Our target is a bacterial HTH asnC-type domain-containing protein: MDAIDKKILTILQSRARIKKSEMARELKLPQTTLRERVRRLEESGVIKNYRAVIDPEKIGMAVQALVAITLDRHESSDIRSFEKGIKTIPNIKACYHLSGRFDYMLHVVAKDLQQLGDLVKVGITSLPDFGRCETYLVFSEVESARTWPFEDQNG

Our starting binder is a nanobody of 122 residues: QWQLVESGGGLVQAGGSLRLSCTASGFTVSTYDIGWYRQTAGNEREWVAVILSDGRTNYADSVKGRFTISRDNAKNTVYLQMNSLKPEDTAVYYCAARKLSSPFVMEPIKYWGQGTPVTVSS

Predicted starting complex, target first:
Amino acid sequence: MDAIDKKILTILQSRARIKKSEMARELKLPQTTLRERVRRLEESGVIKNYRAVIDPEKIGMAVQALVAITLDRHESSDIRSFEKGIKTIPNIKACYHLSGRFDYMLHVVAKDLQQLGDLVKVGITSLPDFGRCETYLVFSEVESARTWPFEDQNG
Amino acid sequence: QWQLVESGGGLVQAGGSLRLSCTASGFTVSTYDIGWYRQTAGNEREWVAVILSDGRTNYADSVKGRFTISRDNAKNTVYLQMNSLKPEDTAVYYCAARKLSSPFVMEPIKYWGQGTPVTVSS
């Protein structure tokens, strides 16, 4: 990945719908060269996908939570059974396998606190080898830089 | 002293029915979430059904429509009515109590019964 590719990625991280003609002008590249570079970044998986960022409140998902889970494992335990179970539960947006005192952290969304409670008390506790959990309501997201940093070739 | 005692297991033909009982002493079942689990030799215990302290119920997909969990507070007993039994339902069945808790902190199961064996023959 060279300096030109880094500039392409920098632009696309904030303006994913930018026209190829406009991006080519900004980078002082022939449009055909730009399109080939973008295609290679997509095919190689450097660009994983393009997605809309959706406001959860406007689609009725008013509650977000992090659910920290500790498994009650024994000799016959298979953590893949737990992870397979996670994939079947609606409203789990992400699952992280962690080092430290918790085994997993779930990012969950719900319409309201009652739905969140039902998800935890019935859905999550029913998973293989479930031991205990702690649920942390997300009051707000503190915004951070949304772009990945690239090392600047000029220093 | 607290106890959970399962009963009602036995041998039954496929397609038959059994009703398991889980009777508590030393604590009140209506203040706990009570679950049924089952285990075959060499395998993990598998969750089967739960009745929450507020009376709501839920079931594993493998038993939905065939099994019904219920509670009789006067007898301090939780039941599992098992209908349309299959050989795959053969297992030792355990009841277990989880302390009444909130979705913010769910503690491990506190009490387990000794188990009642169920055998479903083809």

The site has three parts. A target helix presents Asp118, Lys121, Val122 and Thr125, a short loop carries Phe130, and a strand runs on from Gly131 toward Leu137. The nanobody lays its CDR3 loop along that strand, backbone to backbone, and also reaches the helix, as does CDR2. Residues are numbered sequentially along each chain, without an antibody scheme.

Nothing here is measured: every structure and outcome comes from a prediction model. Each round makes a change to the current lead, the best design so far.

We begin with R98M. The binder's Arg98, in CDR3, rests against the target's Phe130 and hydrogen bonds to the backbone of Gly131. Set against the starting design, the variant is predicted to bind far worse. The model cannot place it reliably. Methionine is long and flexible but cannot donate that hydrogen bond, which may be the problem. We keep arginine.

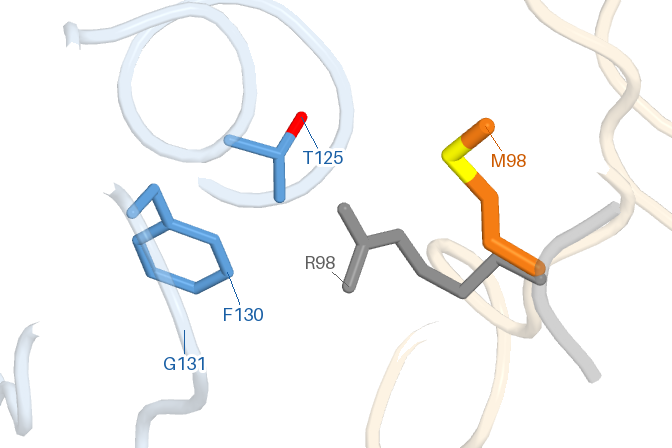
R98M is overlaid on the earlier pose, with the old side chain gray, the new one orange, and target residues Thr125, Phe130 and Gly131 blue. Each close-up shows one of several predicted models, with close polar atoms joined by dashes; a bond that most other predictions lack is treated as absent in the text.

Round two is E107D, shortening a CDR3 glutamate that forms a salt bridge with the target's Arg132. Once the change is made, the modelled interaction is about as strong as before. Aspartate still reaches Arg132, so either length seems to serve. The lead keeps Glu107.

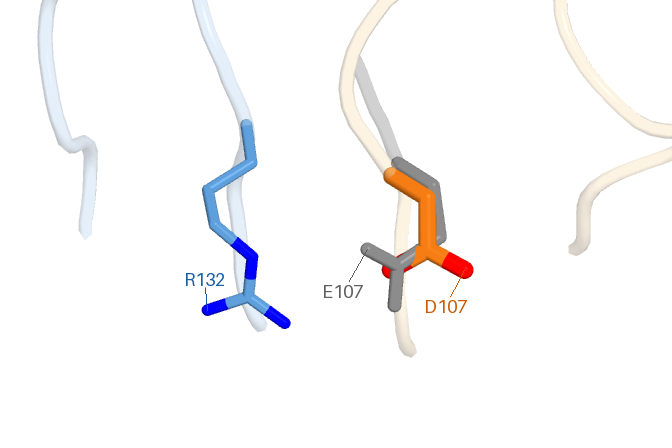
E107D is shown beside the target's Arg132.

Next comes M106V. The binder's Met106 lies against the target's Lys121, Thr125, Phe130 and Cys133, and its backbone hydrogen bonds to that of Cys133. As a result of the change, predicted affinity rises. Valine gives up Lys121 but retains the other contacts. A compact, beta-branched residue favors an extended backbone, which plausibly suits pairing with the target strand. This variant becomes the current lead.

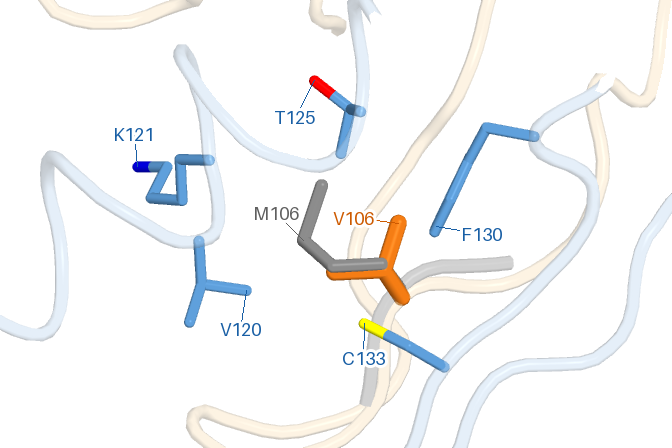
M106V is shown among target residues Val120, Lys121, Thr125, Phe130 and Cys133.

With R98N, we return to the binder arginine that meets the target's Phe130 and Gly131. Owing to this change, the modelled complex weakens sharply. No dependable arrangement emerges. Asparagine can donate hydrogen bonds, but it is probably too short to stand in for arginine, so we set it aside.

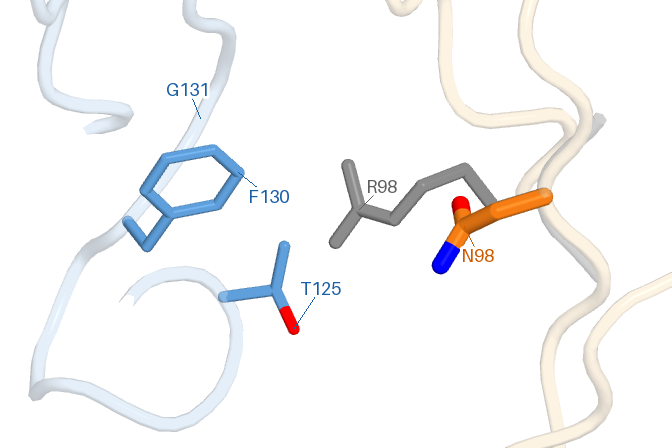
R98N is laid onto the earlier pose, near target residues Thr125, Phe130 and Gly131.

Round five is F104Y. The binder's Phe104, in CDR3, pairs its backbone with the target's Thr135 and leans on Leu137. Computationally, the tyrosine variant binds comparably to the current lead. Both contacts persist, and the added hydroxyl appears to find nothing useful to do. Phenylalanine stays.

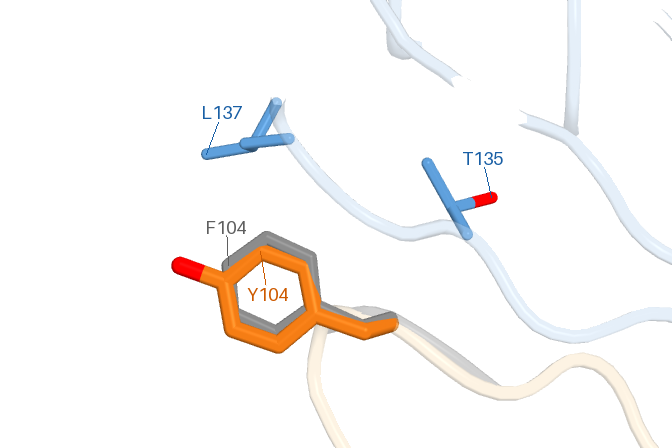
F104Y is shown with the target's Thr135 and Leu137.

Now consider V106W, which replaces the binder valine sitting against the target's Thr125, Phe130 and Cys133. Compared with the current lead, its predicted binding is much worse. The model offers no trustworthy pose. Since methionine is accommodated and valine does better, the likely explanation is that a broad, rigid indole cannot fit between helix and strand. We retain valine.

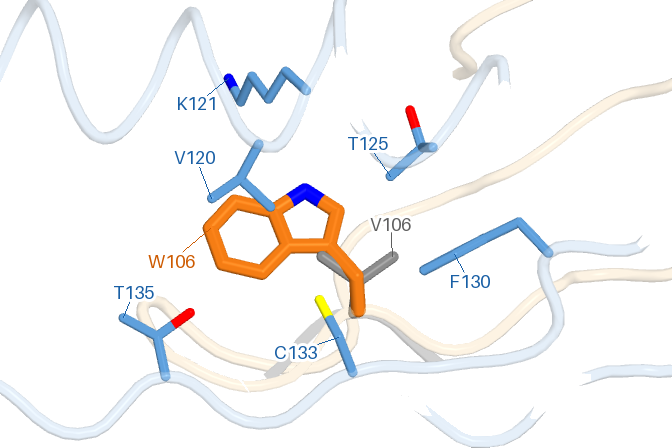
V106W is shown among target residues Val120, Lys121, Thr125, Phe130, Cys133 and Thr135.

Round seven, R98F, puts an aromatic ring where the binder's arginine touches the target's Phe130 and bonds to Gly131. With that ring in place, the predicted interaction is severely undermined. The binder's position becomes uncertain. Any stacking with Phe130 apparently cannot substitute for arginine's polar tip, and the lead is unchanged.

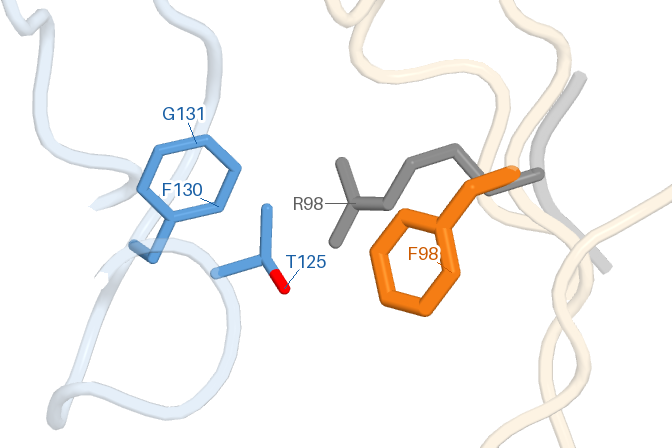
R98F is shown near the target's Thr125, Phe130 and Gly131.

We move to CDR2 for L52D. The binder's Leu52 contacts Lys121 and Val122 on the target helix. In the prediction, affinity is neither clearly gained nor lost. Aspartate makes a salt bridge with Lys121 and gives up the nonpolar contacts, so the two effects may roughly cancel. We continue with leucine.

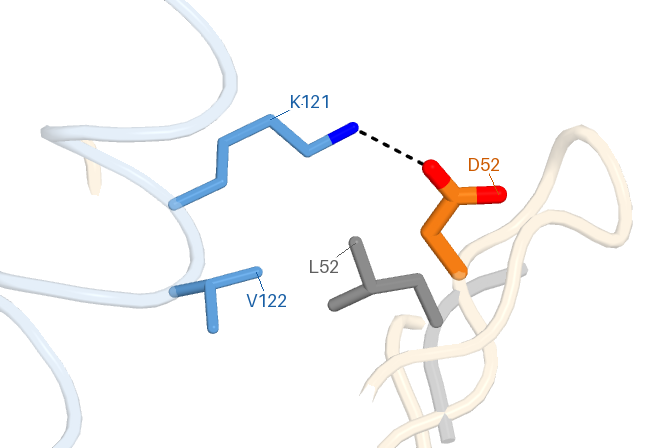
L52D is shown beside the target's Lys121 and Val122.

Round nine is E107W, exchanging the binder's acidic partner for the target's Arg132 for a large aromatic residue. The modelled complex holds together about as well as before. Tryptophan only grazes Gly131 and Arg132. Elsewhere, the binder's Asp33 gains a salt bridge to the target's Lys121, and binder Arg56 no longer sits close to that lysine. Framework Glu44 gains a hydrogen bond to target Ser81 but nears the like charge of Asp78. Either the Arg132 bridge matters little or these shifts compensate. Glu107 remains.

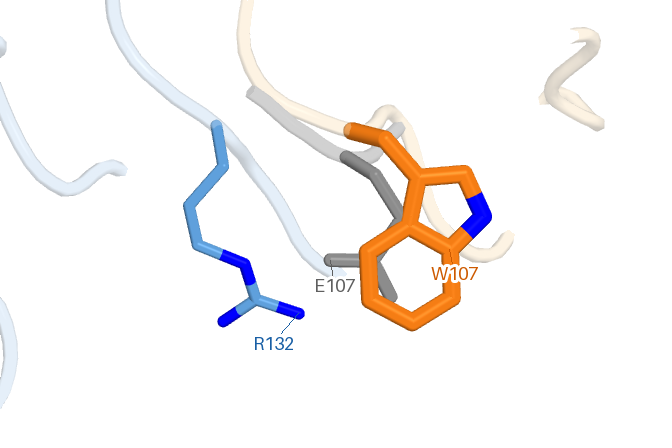
E107W is shown with the target's Arg132.

Next door is P108E, at a binder proline that rests against the target's Arg132. Computationally, this variant binds very unfavorably compared with the current lead. There is no reliable structure from which to read contacts. A glutamate near an arginine sounds attractive, but proline restricts the backbone and may be holding CDR3 in shape. We keep it.

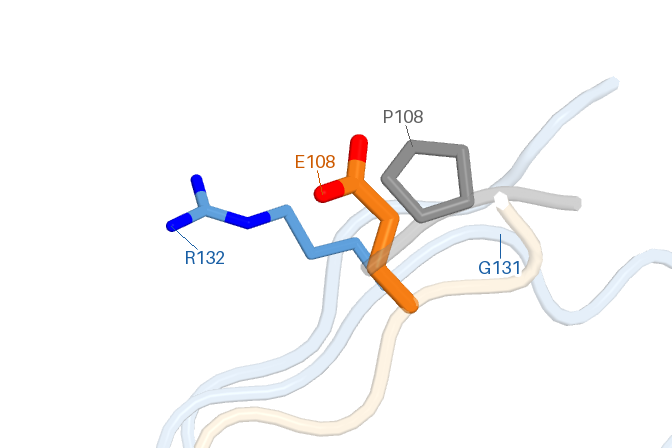
P108E is shown beside the target's Gly131 and Arg132.

Round eleven is F104H, again at the binder ring that touches the target's Leu137 while its backbone pairs with Thr135. Against the current lead, predicted binding is judged equivalent. Histidine keeps the pairing, adds a hydrogen bond to the Thr135 backbone, and loses Leu137. The binder's Ser101 gains a backbone hydrogen bond to target Lys121, binder Pro103 settles against target Gly117 and Val120, and binder Arg56 is no longer near Lys121. These additions bring no clear advantage, so the lead stands.

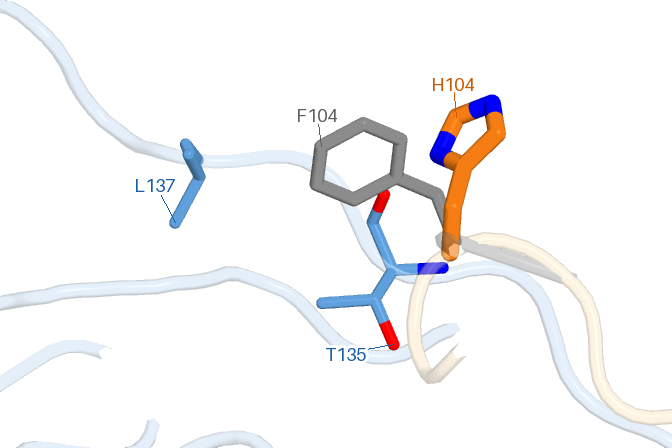
F104H is shown with target residues Thr135 and Leu137.

Then comes R98I, which puts a branched hydrocarbon in place of the binder arginine contacting the target's Phe130 and Gly131. Once it is made, the computed interaction is greatly weakened. The model finds no convincing placement. Isoleucine lacks both the reach and the hydrogen bond donors of arginine, and either could matter. We discard it.

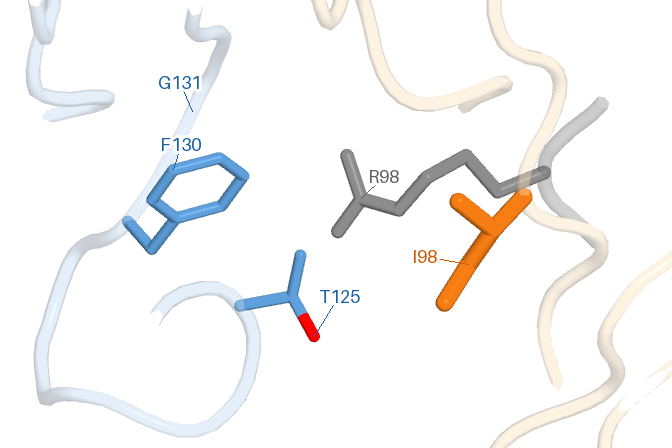
R98I is overlaid on the earlier pose, beside target residues Thr125, Phe130 and Gly131.

Round thirteen, R98L, offers those same target residues a side chain that branches farther from the backbone. As a result, a great deal of predicted affinity is lost. Again the pose is unresolved. Taken together, the replacements suggest that this position needs length and a hydrogen-bonding tip at once, and perhaps the positive charge too. Arg98 stays.

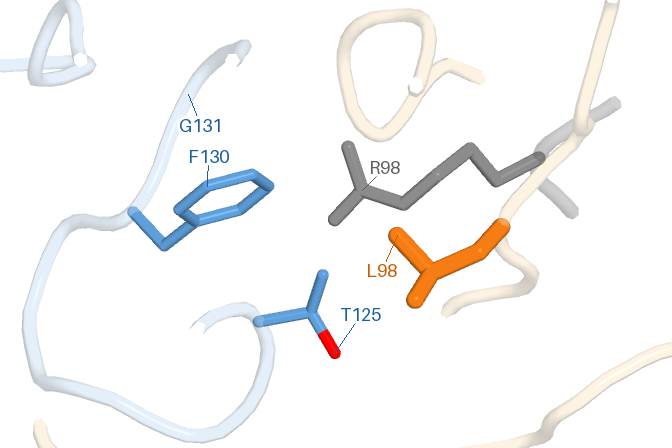
R98L is shown with the target's Thr125, Phe130 and Gly131.

Back in CDR2, we have N58F. The binder's Asn58 sits against Val122 on the target helix. Owing to this change, the complex is predicted to strengthen. Phenylalanine touches the same valine, and the binder's Pro108 picks up contact with the target's Gly131. A broad nonpolar ring probably covers Val122 better than a small polar amide does. We carry Phe58 forward alongside Val106.

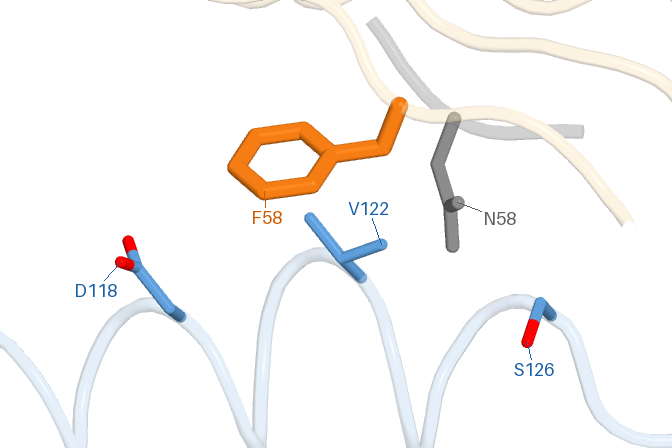
N58F is shown near target residues Asp118, Val122 and Ser126.

Round fifteen is L100D. The binder's Leu100, in CDR3, lies along the target's Lys121. Computationally, the aspartate variant binds more favorably than the current lead. Asp100 forms a salt bridge with Lys121, and so does the binder's Asp33, in CDR1. The backbone of binder Ser101 hydrogen bonds to that lysine, while binder Arg56 is no longer close to it. Those accompanying shifts appear in earlier rounds without benefit, so the new charge pair, or the arrangement as a whole, is the likelier cause. Asp100 joins the lead.

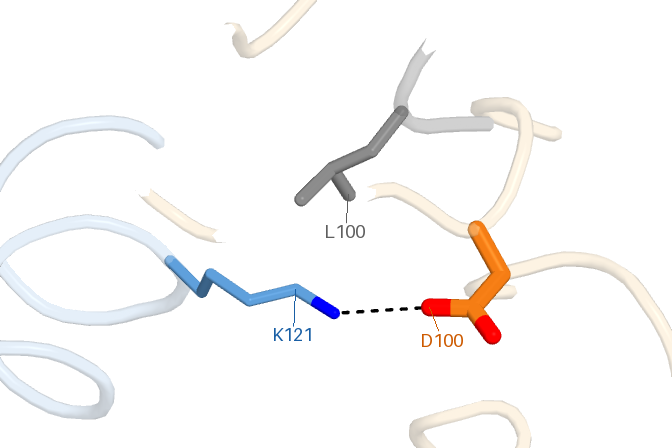
L100D is shown at the target's Lys121, with the old binder laid onto the new pose.

Now take F104L. In this lead, the binder's Phe104 touches the target's Thr135 and Leu137, and shares a backbone hydrogen bond with Thr135. When the two designs are compared, their predicted binding is about equal. Leucine retains only the backbone bond. Every variant at this position preserves that bond, which suggests it matters more than the side chain. We stay with phenylalanine.

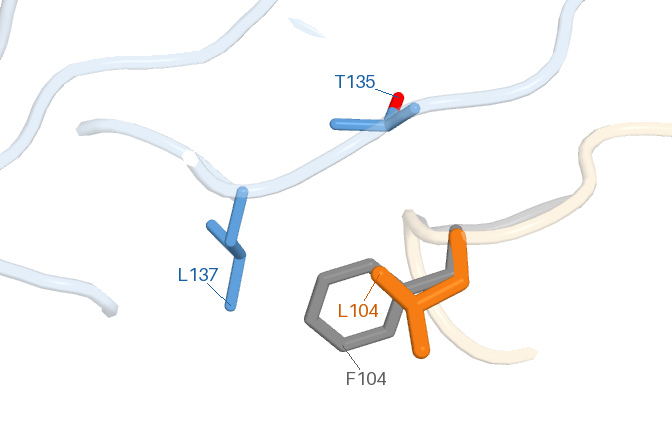
F104L is shown beside the target's Thr135 and Leu137.

Round seventeen repeats E107D in the updated lead, where the binder's Glu107 still pairs with the target's Arg132. With the change made, the predicted strength of the interaction is essentially preserved. This time aspartate merely brushes Gly131 and Arg132. Binder Pro108 loses target Gly131, while binder Glu44 comes to rest against target Asp78. The salt bridge again looks dispensable, and the lead keeps glutamate.

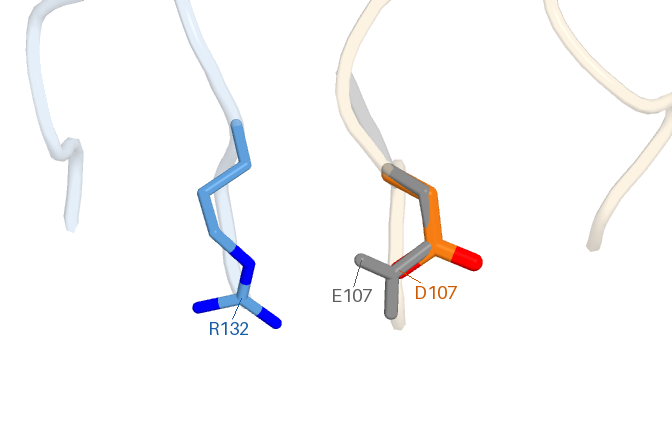
E107D is shown next to target residue Arg132.

We turn to F58V, replacing the binder ring that covers the target's Val122. As a result, computed affinity falls steeply. Valine still touches Val122, but the binder's Trp47 and Val50 lose contact with it, and binder Arg98 loses target Thr125. Being nonpolar is evidently not enough here. The larger ring may support a whole cluster against the helix, so Phe58 stays.

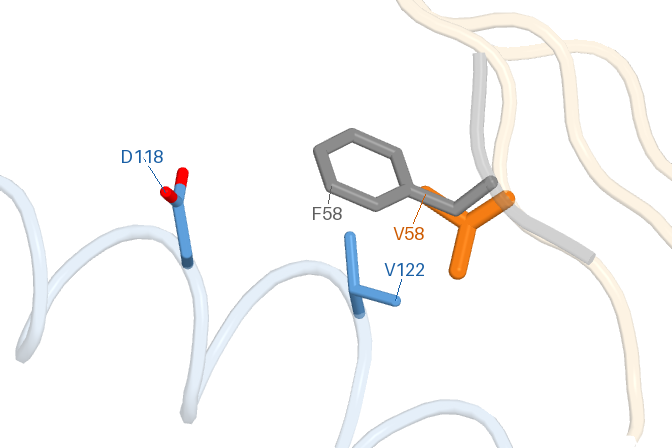
F58V is shown with the target's Asp118 and Val122.

The best design overall carries M106V, N58F and L100D. It is predicted to bind far better than the start, and its interface is modelled with confidence.

Here is its sequence: QWQLVESGGGLVQAGGSLRLSCTASGFTVSTYDIGWYRQTAGNEREWVAVILSDGRTFYADSVKGRFTISRDNAKNTVYLQMNSLKPEDTAVYYCAARKDSSPFVVEPIKYWGQGTPVTVSS

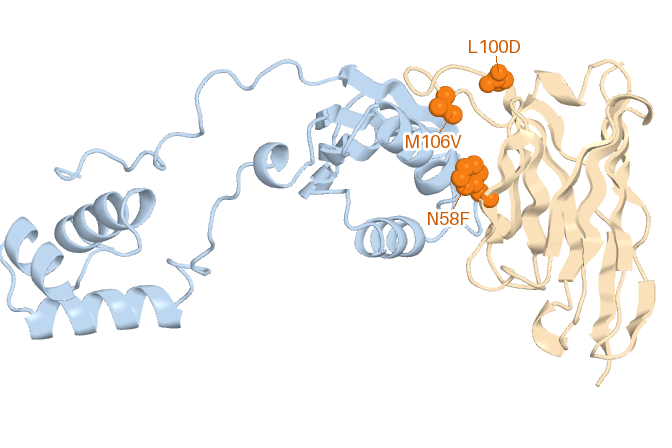
The whole final complex shows the target in pale blue, the binder in pale orange, and the side chains changed by M106V, N58F and L100D as orange spheres.

So what does this target want from a binder? Along its strand, the predictions favor a CDR3 that pairs backbone to backbone through binder positions 104 and 106, with a compact valine at 106. They favor Arg98, reaching the target's Phe130 and Gly131, and Pro108 beside the target's Arg132. On the helix, they favor a large aromatic at binder position 58, joining Trp47, Val50 and Leu52 around the target's Val122, and an aspartate at 100 to meet the target's Lys121.

The side chains at binder positions 104 and 107 have room to vary, and an acid at 52 is only an even trade. What the predictions tell us to avoid is replacing Arg98, crowding position 106 with tryptophan, exchanging Pro108 for glutamate, or shrinking Phe58 to valine.